Student: What chemical problem does this site pose?

Tutor: The target, a cupin domain-containing protein from the Terrabacteria group, presents charged side chains beside a pocket lined with hydrophobic residues and histidines. A 69-residue minibinder has to contend with both. All structures and outcomes here are computed, not measured.

Student: The target sequence is MIKRASEMVKEIKEQMRGGKGSIEILHIFQQEELKGKARLCAKITIAPGSSIGLHQHENEEEIFYVVQGKGTVNDNGTLSEVKAGDAILTGNGASHSVENTGESPLEMIAVILLY

The starting binder is SLLDELKRLRREFQRTRDKERGIALFDAAIEVYRAFKREHLGEDAAAREAKQTFLDHRSELWDRYDMGV

Co-folded model of the target and the binder:
Amino acid sequence: MIKRASEMVKEIKEQMRGGKGSIEILHIFQQEELKGKARLCAKITIAPGSSIGLHQHENEEEIFYVVQGKGTVNDNGTLSEVKAGDAILTGNGASHSVENTGESPLEMIAVILLY
Amino acid sequence: SLLDELKRLRREFQRTRDKERGIALFDAAIEVYRAFKREHLGEDAAAREAKQTFLDHRSELWDRYDMGV
């Protein structure tokens, strides 16, 4: 199955998880198109100064892979900078937040795997 | 119809406050929407309405229980 870019669904979410500004979610594959136990398969775009607020993942895990830009991640209580090529894995009750502290768009691939 | 079933599941979700039941209703909506897409090969008004109903249901679930990204 090939999904063309023009077929992908885009959502804009304000104050995602209590964060700042807006987040673009480009759904690469929708949940009903996946046979594996995944709740999300998307490209996330975070504008400078925008963020995904601190939240917990229960009975699931989330992969972020940074495609472009840089930001600051709260990884279960530890603040760290991330840049293109870096990956973050959060699950089993751990928490994270992501903020674009740079001056260009932060783009990440996001996958949520269900336990 | 499968479109009517999608609408029914979304309405039932809007009326329930139990999180586990709400998740189960959307799990059912996933299966109904898969069936709709198998039977309905066109991009007519019904297909657009089924897609919008499904996406709105997901958005409502994710917003209520903070389940997005």

Does predicted binding survive Met67→Glu intact? This methionine, in the binder's tail, packs against target Arg39 and hydrogen-bonds to it through its backbone.

Tutor: No, predicted binding weakens, and no reliable pose emerges. A charge opposite to arginine's may be a poor substitute for nonpolar contact along its side chain.

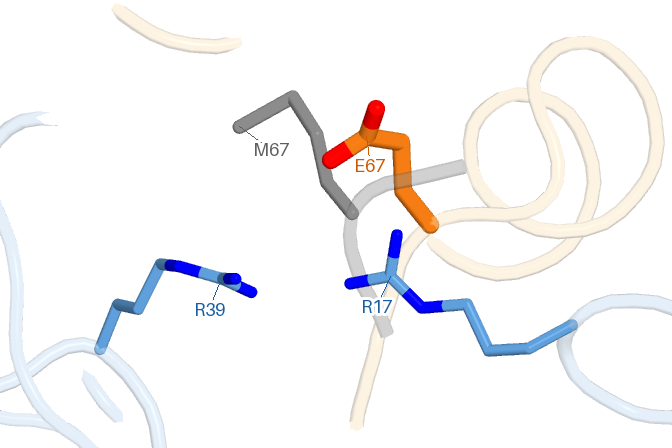
Met67→Glu near target Arg17 and Arg39, with the old side chain gray, the new one orange and target residues blue. Only one of the repeated predictions is pictured each time, with dashes for its possible hydrogen bonds; only those that persist from model to model count as bonds in the text.

Student: I'm curious whether Arg58→Ser + Met67→Tyr is predicted to leave the target bound more firmly. Besides Met67, this replaces a helix 3 arginine that salt-bridges target Glu11, hydrogen-bonds to His27 and Gln30, and packs against His27.

Tutor: No, far less firmly in the prediction, with no trustworthy pose. Serine lacks arginine's reach and charge, but either change could be responsible.

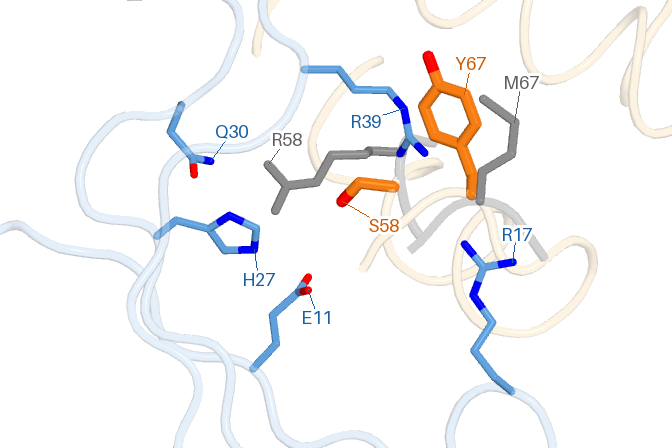
Arg58→Ser + Met67→Tyr with target Glu11, Arg17, His27, Gln30 and Arg39.

Student: How does Ser59→Asn affect recognition? This helix 3 serine hydrogen-bonds to target Lys13.

Tutor: Predicted recognition looks essentially the same, so serine stays. Asparagine bonds to target Glu11 instead, while binder Arg58 loses its hold on target His27. The gains and losses may cancel.

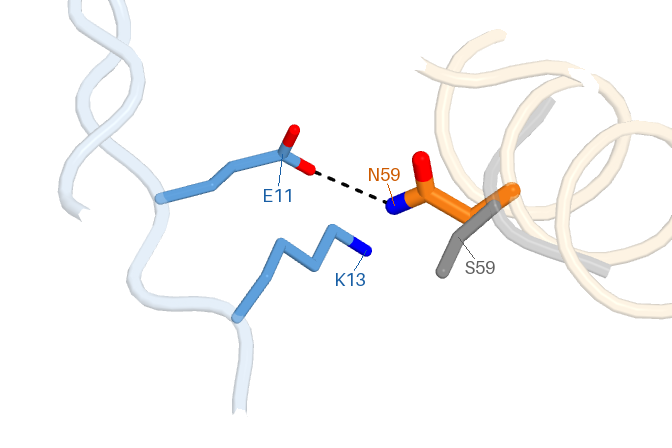
Ser59→Asn with target Glu11 and Lys13.

Student: Is Met67→Ala, at the position that leans on target Arg39, an improvement over the running best?

Tutor: No, it's a predicted step backward. The backbone hydrogen bond survives and binder Trp62 gains contact with target Ile25, but position 67 no longer packs against Arg39. Along with the glutamate result, this suggests that a long, nonpolar side chain suits the spot.

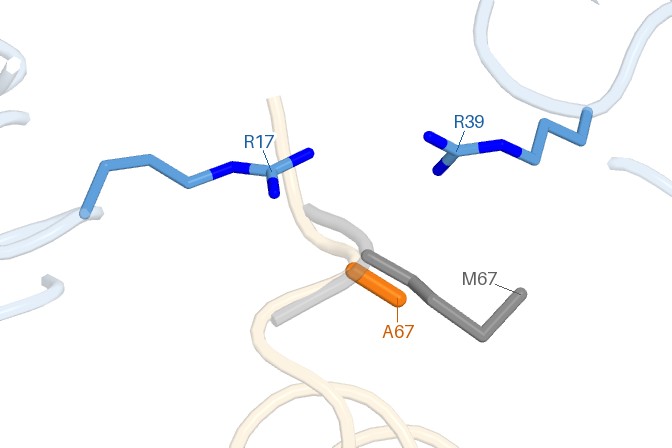
Met67→Ala with target Arg17 and Arg39.

Student: True or false: Ile30→Gln would boost predicted affinity. This helix 2 isoleucine rests against target Gln31 and Glu32.

Tutor: False; predicted affinity drops sharply, and the binder cannot be placed confidently. Even polar residues have carbon stems, and isoleucine probably covers them better than glutamine does. It may also support the binder's own fold.

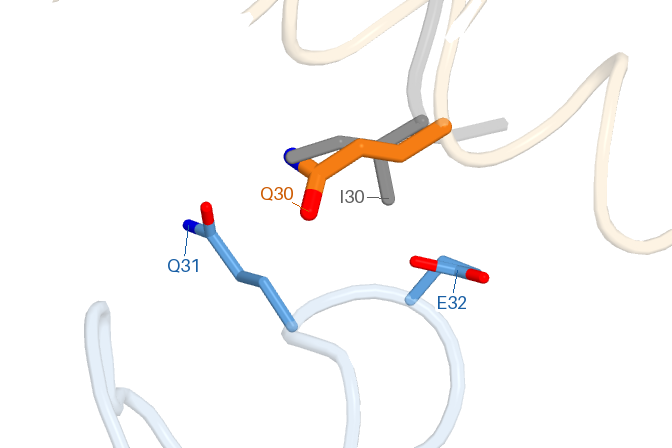
Ile30→Gln with target Gln31 and Glu32.

Student: Is Asp66→Arg expected to strengthen the binder's hold? This tail aspartate meets target Arg17 through a salt bridge, packing and a backbone hydrogen bond.

Tutor: No, modelled binding gets weaker. Only the backbone bond remains, probably because the change replaces an attractive pair with two positive charges.

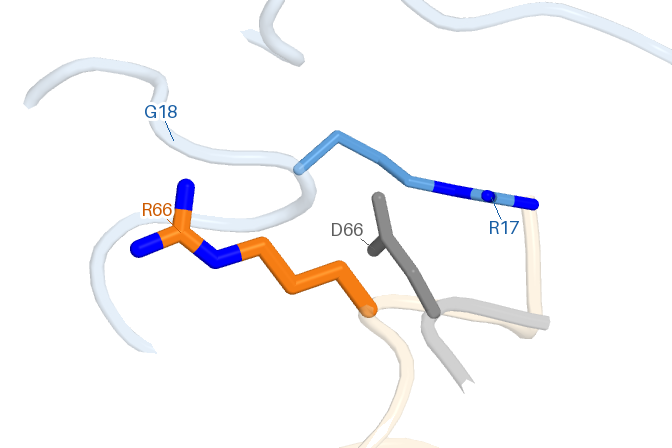
Asp66→Arg with target Arg17 and Gly18.

Student: Does modelled binding survive Phe54→Met intact? The helix 3 phenylalanine packs against target Glu32.

Tutor: Yes, and it is predicted to improve, making this the running best. Methionine keeps that contact, while binder Arg58 gains a salt bridge to target Glu32 and packing against Gln30. Binder Lys37 gives up its salt bridges to target Glu32 and Glu33, and binder Arg34 stops packing against Glu32. Perhaps the flexible side chain lets the surfaces settle together better.

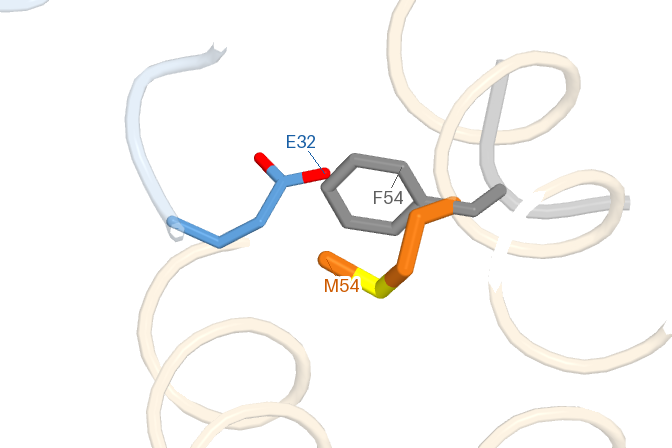
Phe54→Met with target Glu32.

Student: I'm curious whether Tyr33→Asp + Arg34→Tyr is expected to hold the target more firmly than the running best does. In helix 2, Tyr33 packs against target Glu32, and Arg34 hydrogen-bonds to the backbone of target Glu32 and Leu34.

Tutor: No, much less firmly by prediction, and the pose is uncertain. Aspartate could repel Glu32, and tyrosine is unlikely to reproduce arginine's backbone bonds, but this round cannot separate the two effects.

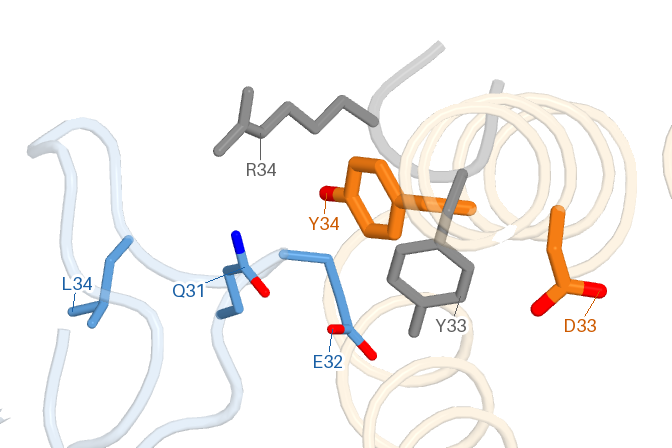
Tyr33→Asp + Arg34→Tyr, laid onto the earlier design's pose, with target Gln31, Glu32 and Leu34.

Student: What does Arg34→Trp + Arg58→Ala do to recognition? Arg34 grips the target's backbone, and Arg58 now engages target Gln30 and Glu32.

Tutor: Predicted recognition suffers badly, with no dependable pose. Removing two positive hydrogen-bond donors beside an acidic patch is a plausible cause, though their shares are unknown.

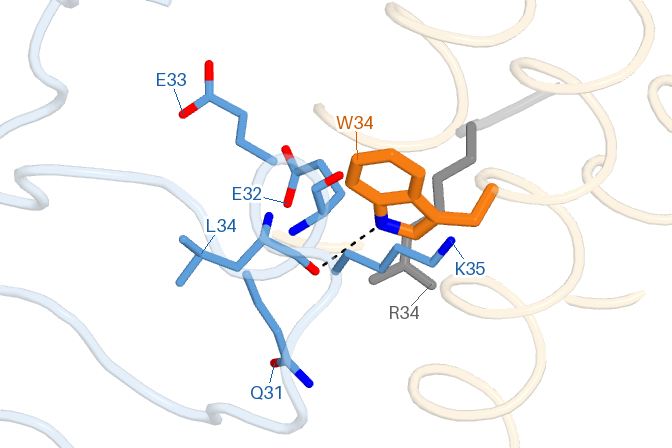
Arg34→Trp with target Gln31, Glu32, Glu33, Leu34 and Lys35.

Student: Is Arg58→Gln alone an improvement? It replaces the hydrogen bond and packing at target Gln30 and the salt bridge to Glu32.

Tutor: No, the prediction is a step backward. Glutamine only grazes target His27 and Gln30. This round isolates the arginine, and suggests that hydrogen-bonding ability is not enough without its length and charge.

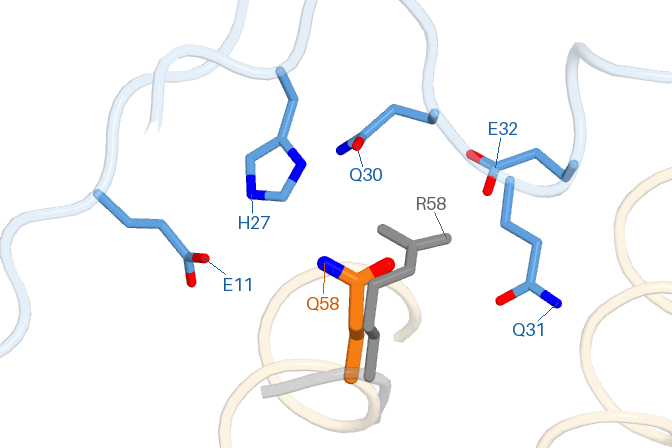
Arg58→Gln with target Glu11, His27, Gln30, Gln31 and Glu32.

Student: True or false: Tyr33→His + Arg58→Thr would boost computed affinity. Both original residues touch target Glu32, and the arginine also reaches Gln30.

Tutor: False; computed affinity falls steeply, leaving no convincing pose. Threonine fits the pattern of shorter, uncharged replacements for Arg58 faring poorly, but the smaller ring at 33 may contribute too.

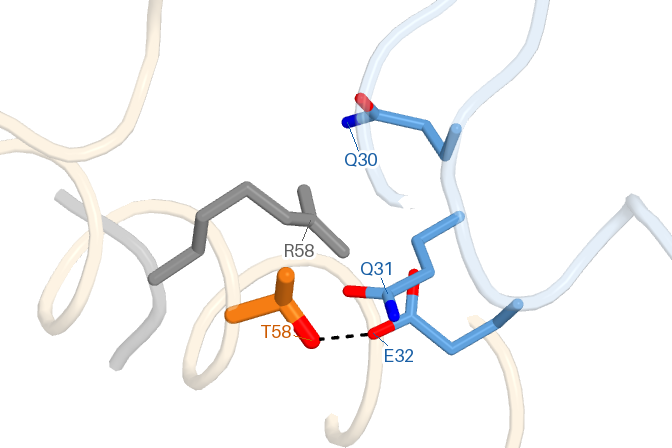
Arg58→Thr with target Gln30, Gln31 and Glu32.

Student: Does Gly68→Gln strengthen the modelled hold? In the running best, this tail glycine only brushes target Arg17, Leu40 and Ile112.

Tutor: No, predicted binding stays roughly where it was, and glycine is kept. Glutamine packs against target Met16, but binder Trp62 loses target His27 and binder Val69 loses target Ile25. The side chain seems to fit at some cost to its neighbours.

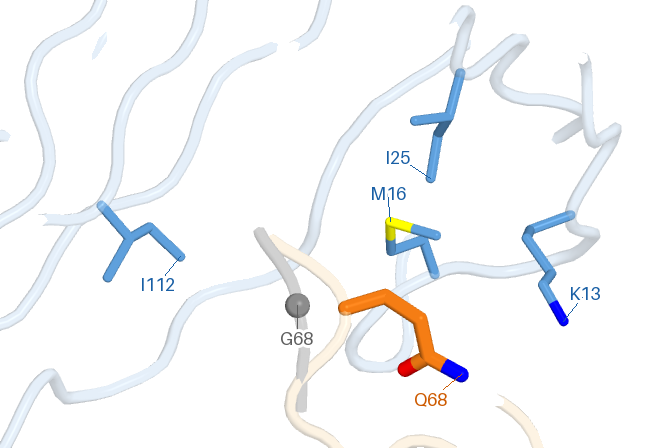
Gly68→Gln with target Lys13, Met16, Ile25 and Ile112.

Student: Does predicted binding survive Val69→Tyr intact? The binder's terminal valine sits in the pocket against target Met16, Ile25, Ile52 and Phe64, with backbone hydrogen bonds to Arg17 and His55.

Tutor: No, it weakens in the model. Tyrosine keeps target Met16, Ile25 and His55, touches His27 and Leu40, and hydrogen-bonds to Glu11, but loses Ile52, Phe64 and Arg17. Binder Trp62 also loses target His27. The ring is probably too bulky to sit where valine does.

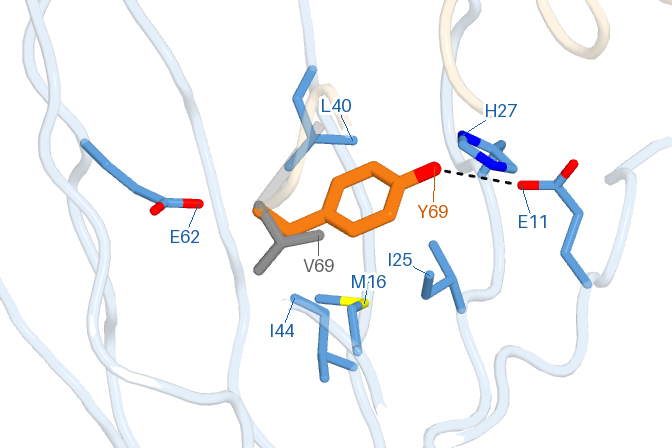
Val69→Tyr with target Glu11, Met16, Ile25, His27, Leu40, Ile44 and Glu62.

Student: I'm curious whether Val69→Ser, replacing those same pocket contacts, is predicted to bind the target more firmly.

Tutor: No, less firmly, as modelled. Serine hydrogen-bonds to target Glu62, and its backbone to His55, His57 and His96, yet it packs only against Phe64. Buried polar groups must shed water, so the new bonds apparently cannot repay the lost hydrophobic contact.

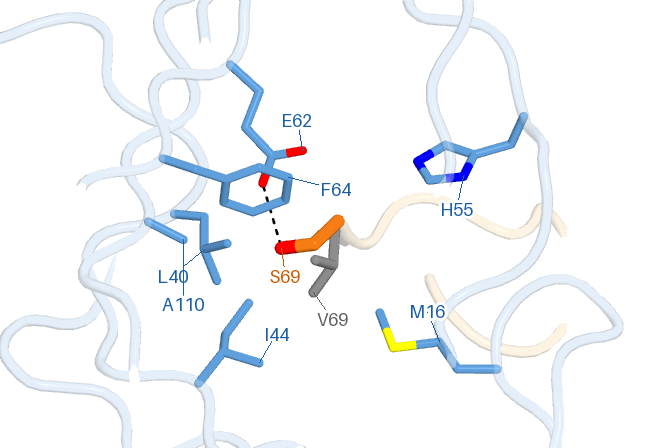
Val69→Ser with target Met16, Leu40, Ile44, His55, Glu62, Phe64 and Ala110.

Student: How does Leu55→Ile affect recognition? This helix 3 leucine lies against target Val9 and Gln30.

Tutor: Predicted recognition improves, and this becomes the running best. Isoleucine keeps only target Val9, but binder Arg34 and Lys51 gain hydrogen bonds to the backbone of target Gln31 and Glu7 respectively, and binder Val69 reaches target Leu40. The different branching may reseat the helix slightly, so the benefit could be indirect.

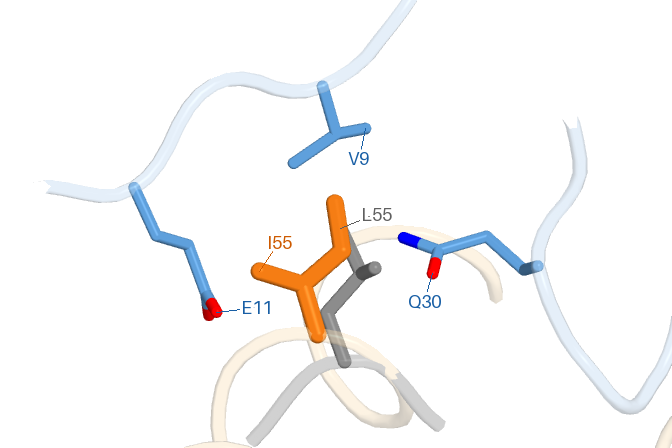
Leu55→Ile with target Val9, Glu11 and Gln30.

Student: Is Lys51→Met + Asp66→Glu an improvement? Lys51, in helix 3, makes that new bond to target Glu7, while Asp66 has packing and a backbone hydrogen bond with target Arg17.

Tutor: No, it's a large predicted step backward, without a reliable pose. Methionine cannot donate lysine's hydrogen bond, and the longer glutamate might displace the tail. Neither change is tested alone.

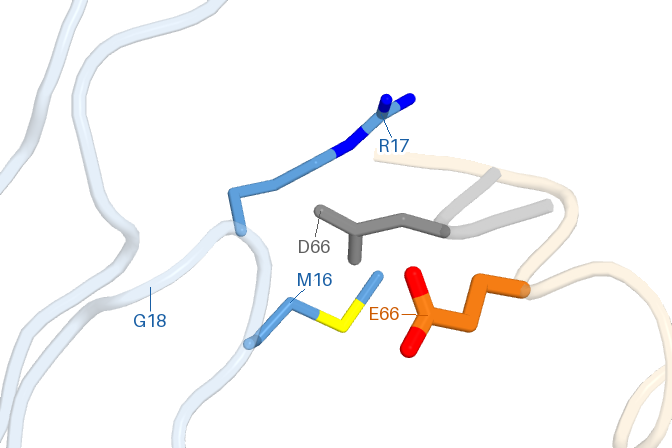
Asp66→Glu with target Met16, Arg17 and Gly18.

Student: True or false: Phe26→Trp + Ser59→Asn would boost predicted affinity. Phe26, in helix 2, barely reaches target Gln31 and Glu32, and Ser59 now just skims target Glu11 and Lys13.

Tutor: True, predicted affinity goes up, and both changes are carried forward. Tryptophan hydrogen-bonds to target Gln31, and asparagine to Glu11 and Lys13. These bonds may outweigh the losses: binder Arg34's bond to target Gln31, binder Asp63's salt bridge to target Lys13, and binder Asp66's packing on target Arg17. Asparagine alone made little difference earlier, but in a different design, so tryptophan cannot take sole credit.

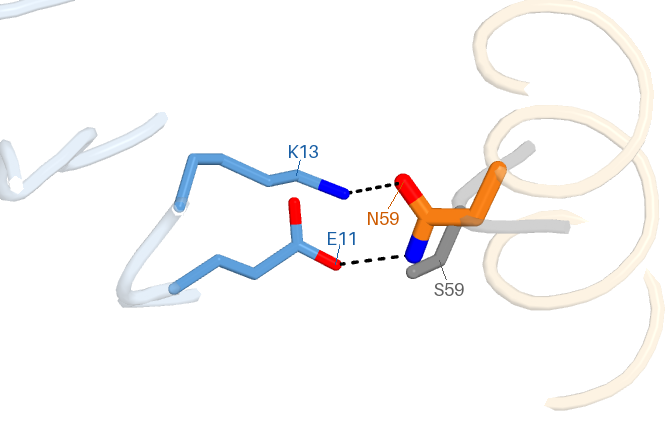
Ser59→Asn with target Glu11 and Lys13.

Student: Which design comes out best overall?

Tutor: The one carrying Phe26→Trp + Phe54→Met + Leu55→Ile + Ser59→Asn. It is predicted to bind far better than the start, with a confidently modelled interface. Its sequence is SLLDELKRLRREFQRTRDKERGIALWDAAIEVYRAFKREHLGEDAAAREAKQTMIDHRNELWDRYDMGV

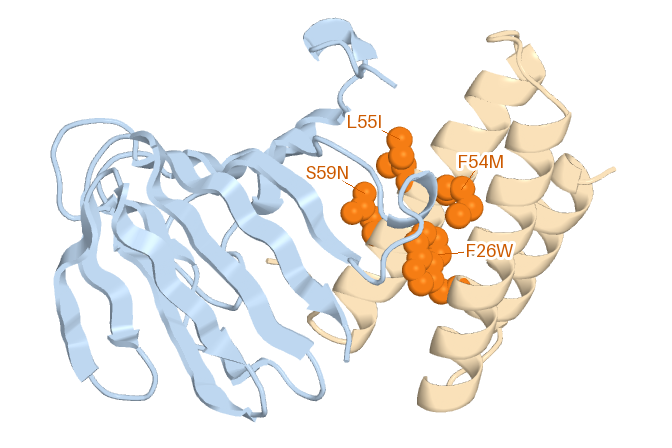
The final complex, with the target pale blue, the binder pale orange and side chains that differ from the start as orange spheres.

Student: So what does this target want from a binder?

Tutor: In the pocket, the predictions favor a compact hydrophobic residue at binder position 69, with its backbone bonded to target Arg17 and His55. Nearby, they favor methionine at 67 against target Arg39 and aspartate at 66 beside target Arg17.

Around target Gln31 and Glu32, they favor nonpolar cover from binder Ile30 and Met54. Binder Tyr33 and Arg34 look worth keeping, though they are only changed in combinations. Along the target's strands, the preference is for isoleucine at 55 against Val9, and a long, positive arginine at 58, which ends up paired with target Glu11 and Gln30. Binder Trp26 and Asn59 add hydrogen bonds and are favored as a pair, while binder Trp62 covers target His27 and Leu40 but is never varied.

The predictions argue against a bulky ring or a small polar residue at 69, a short or acidic side chain at 67, a positive charge at 66, a polar residue at 30, and giving up the arginine at 58.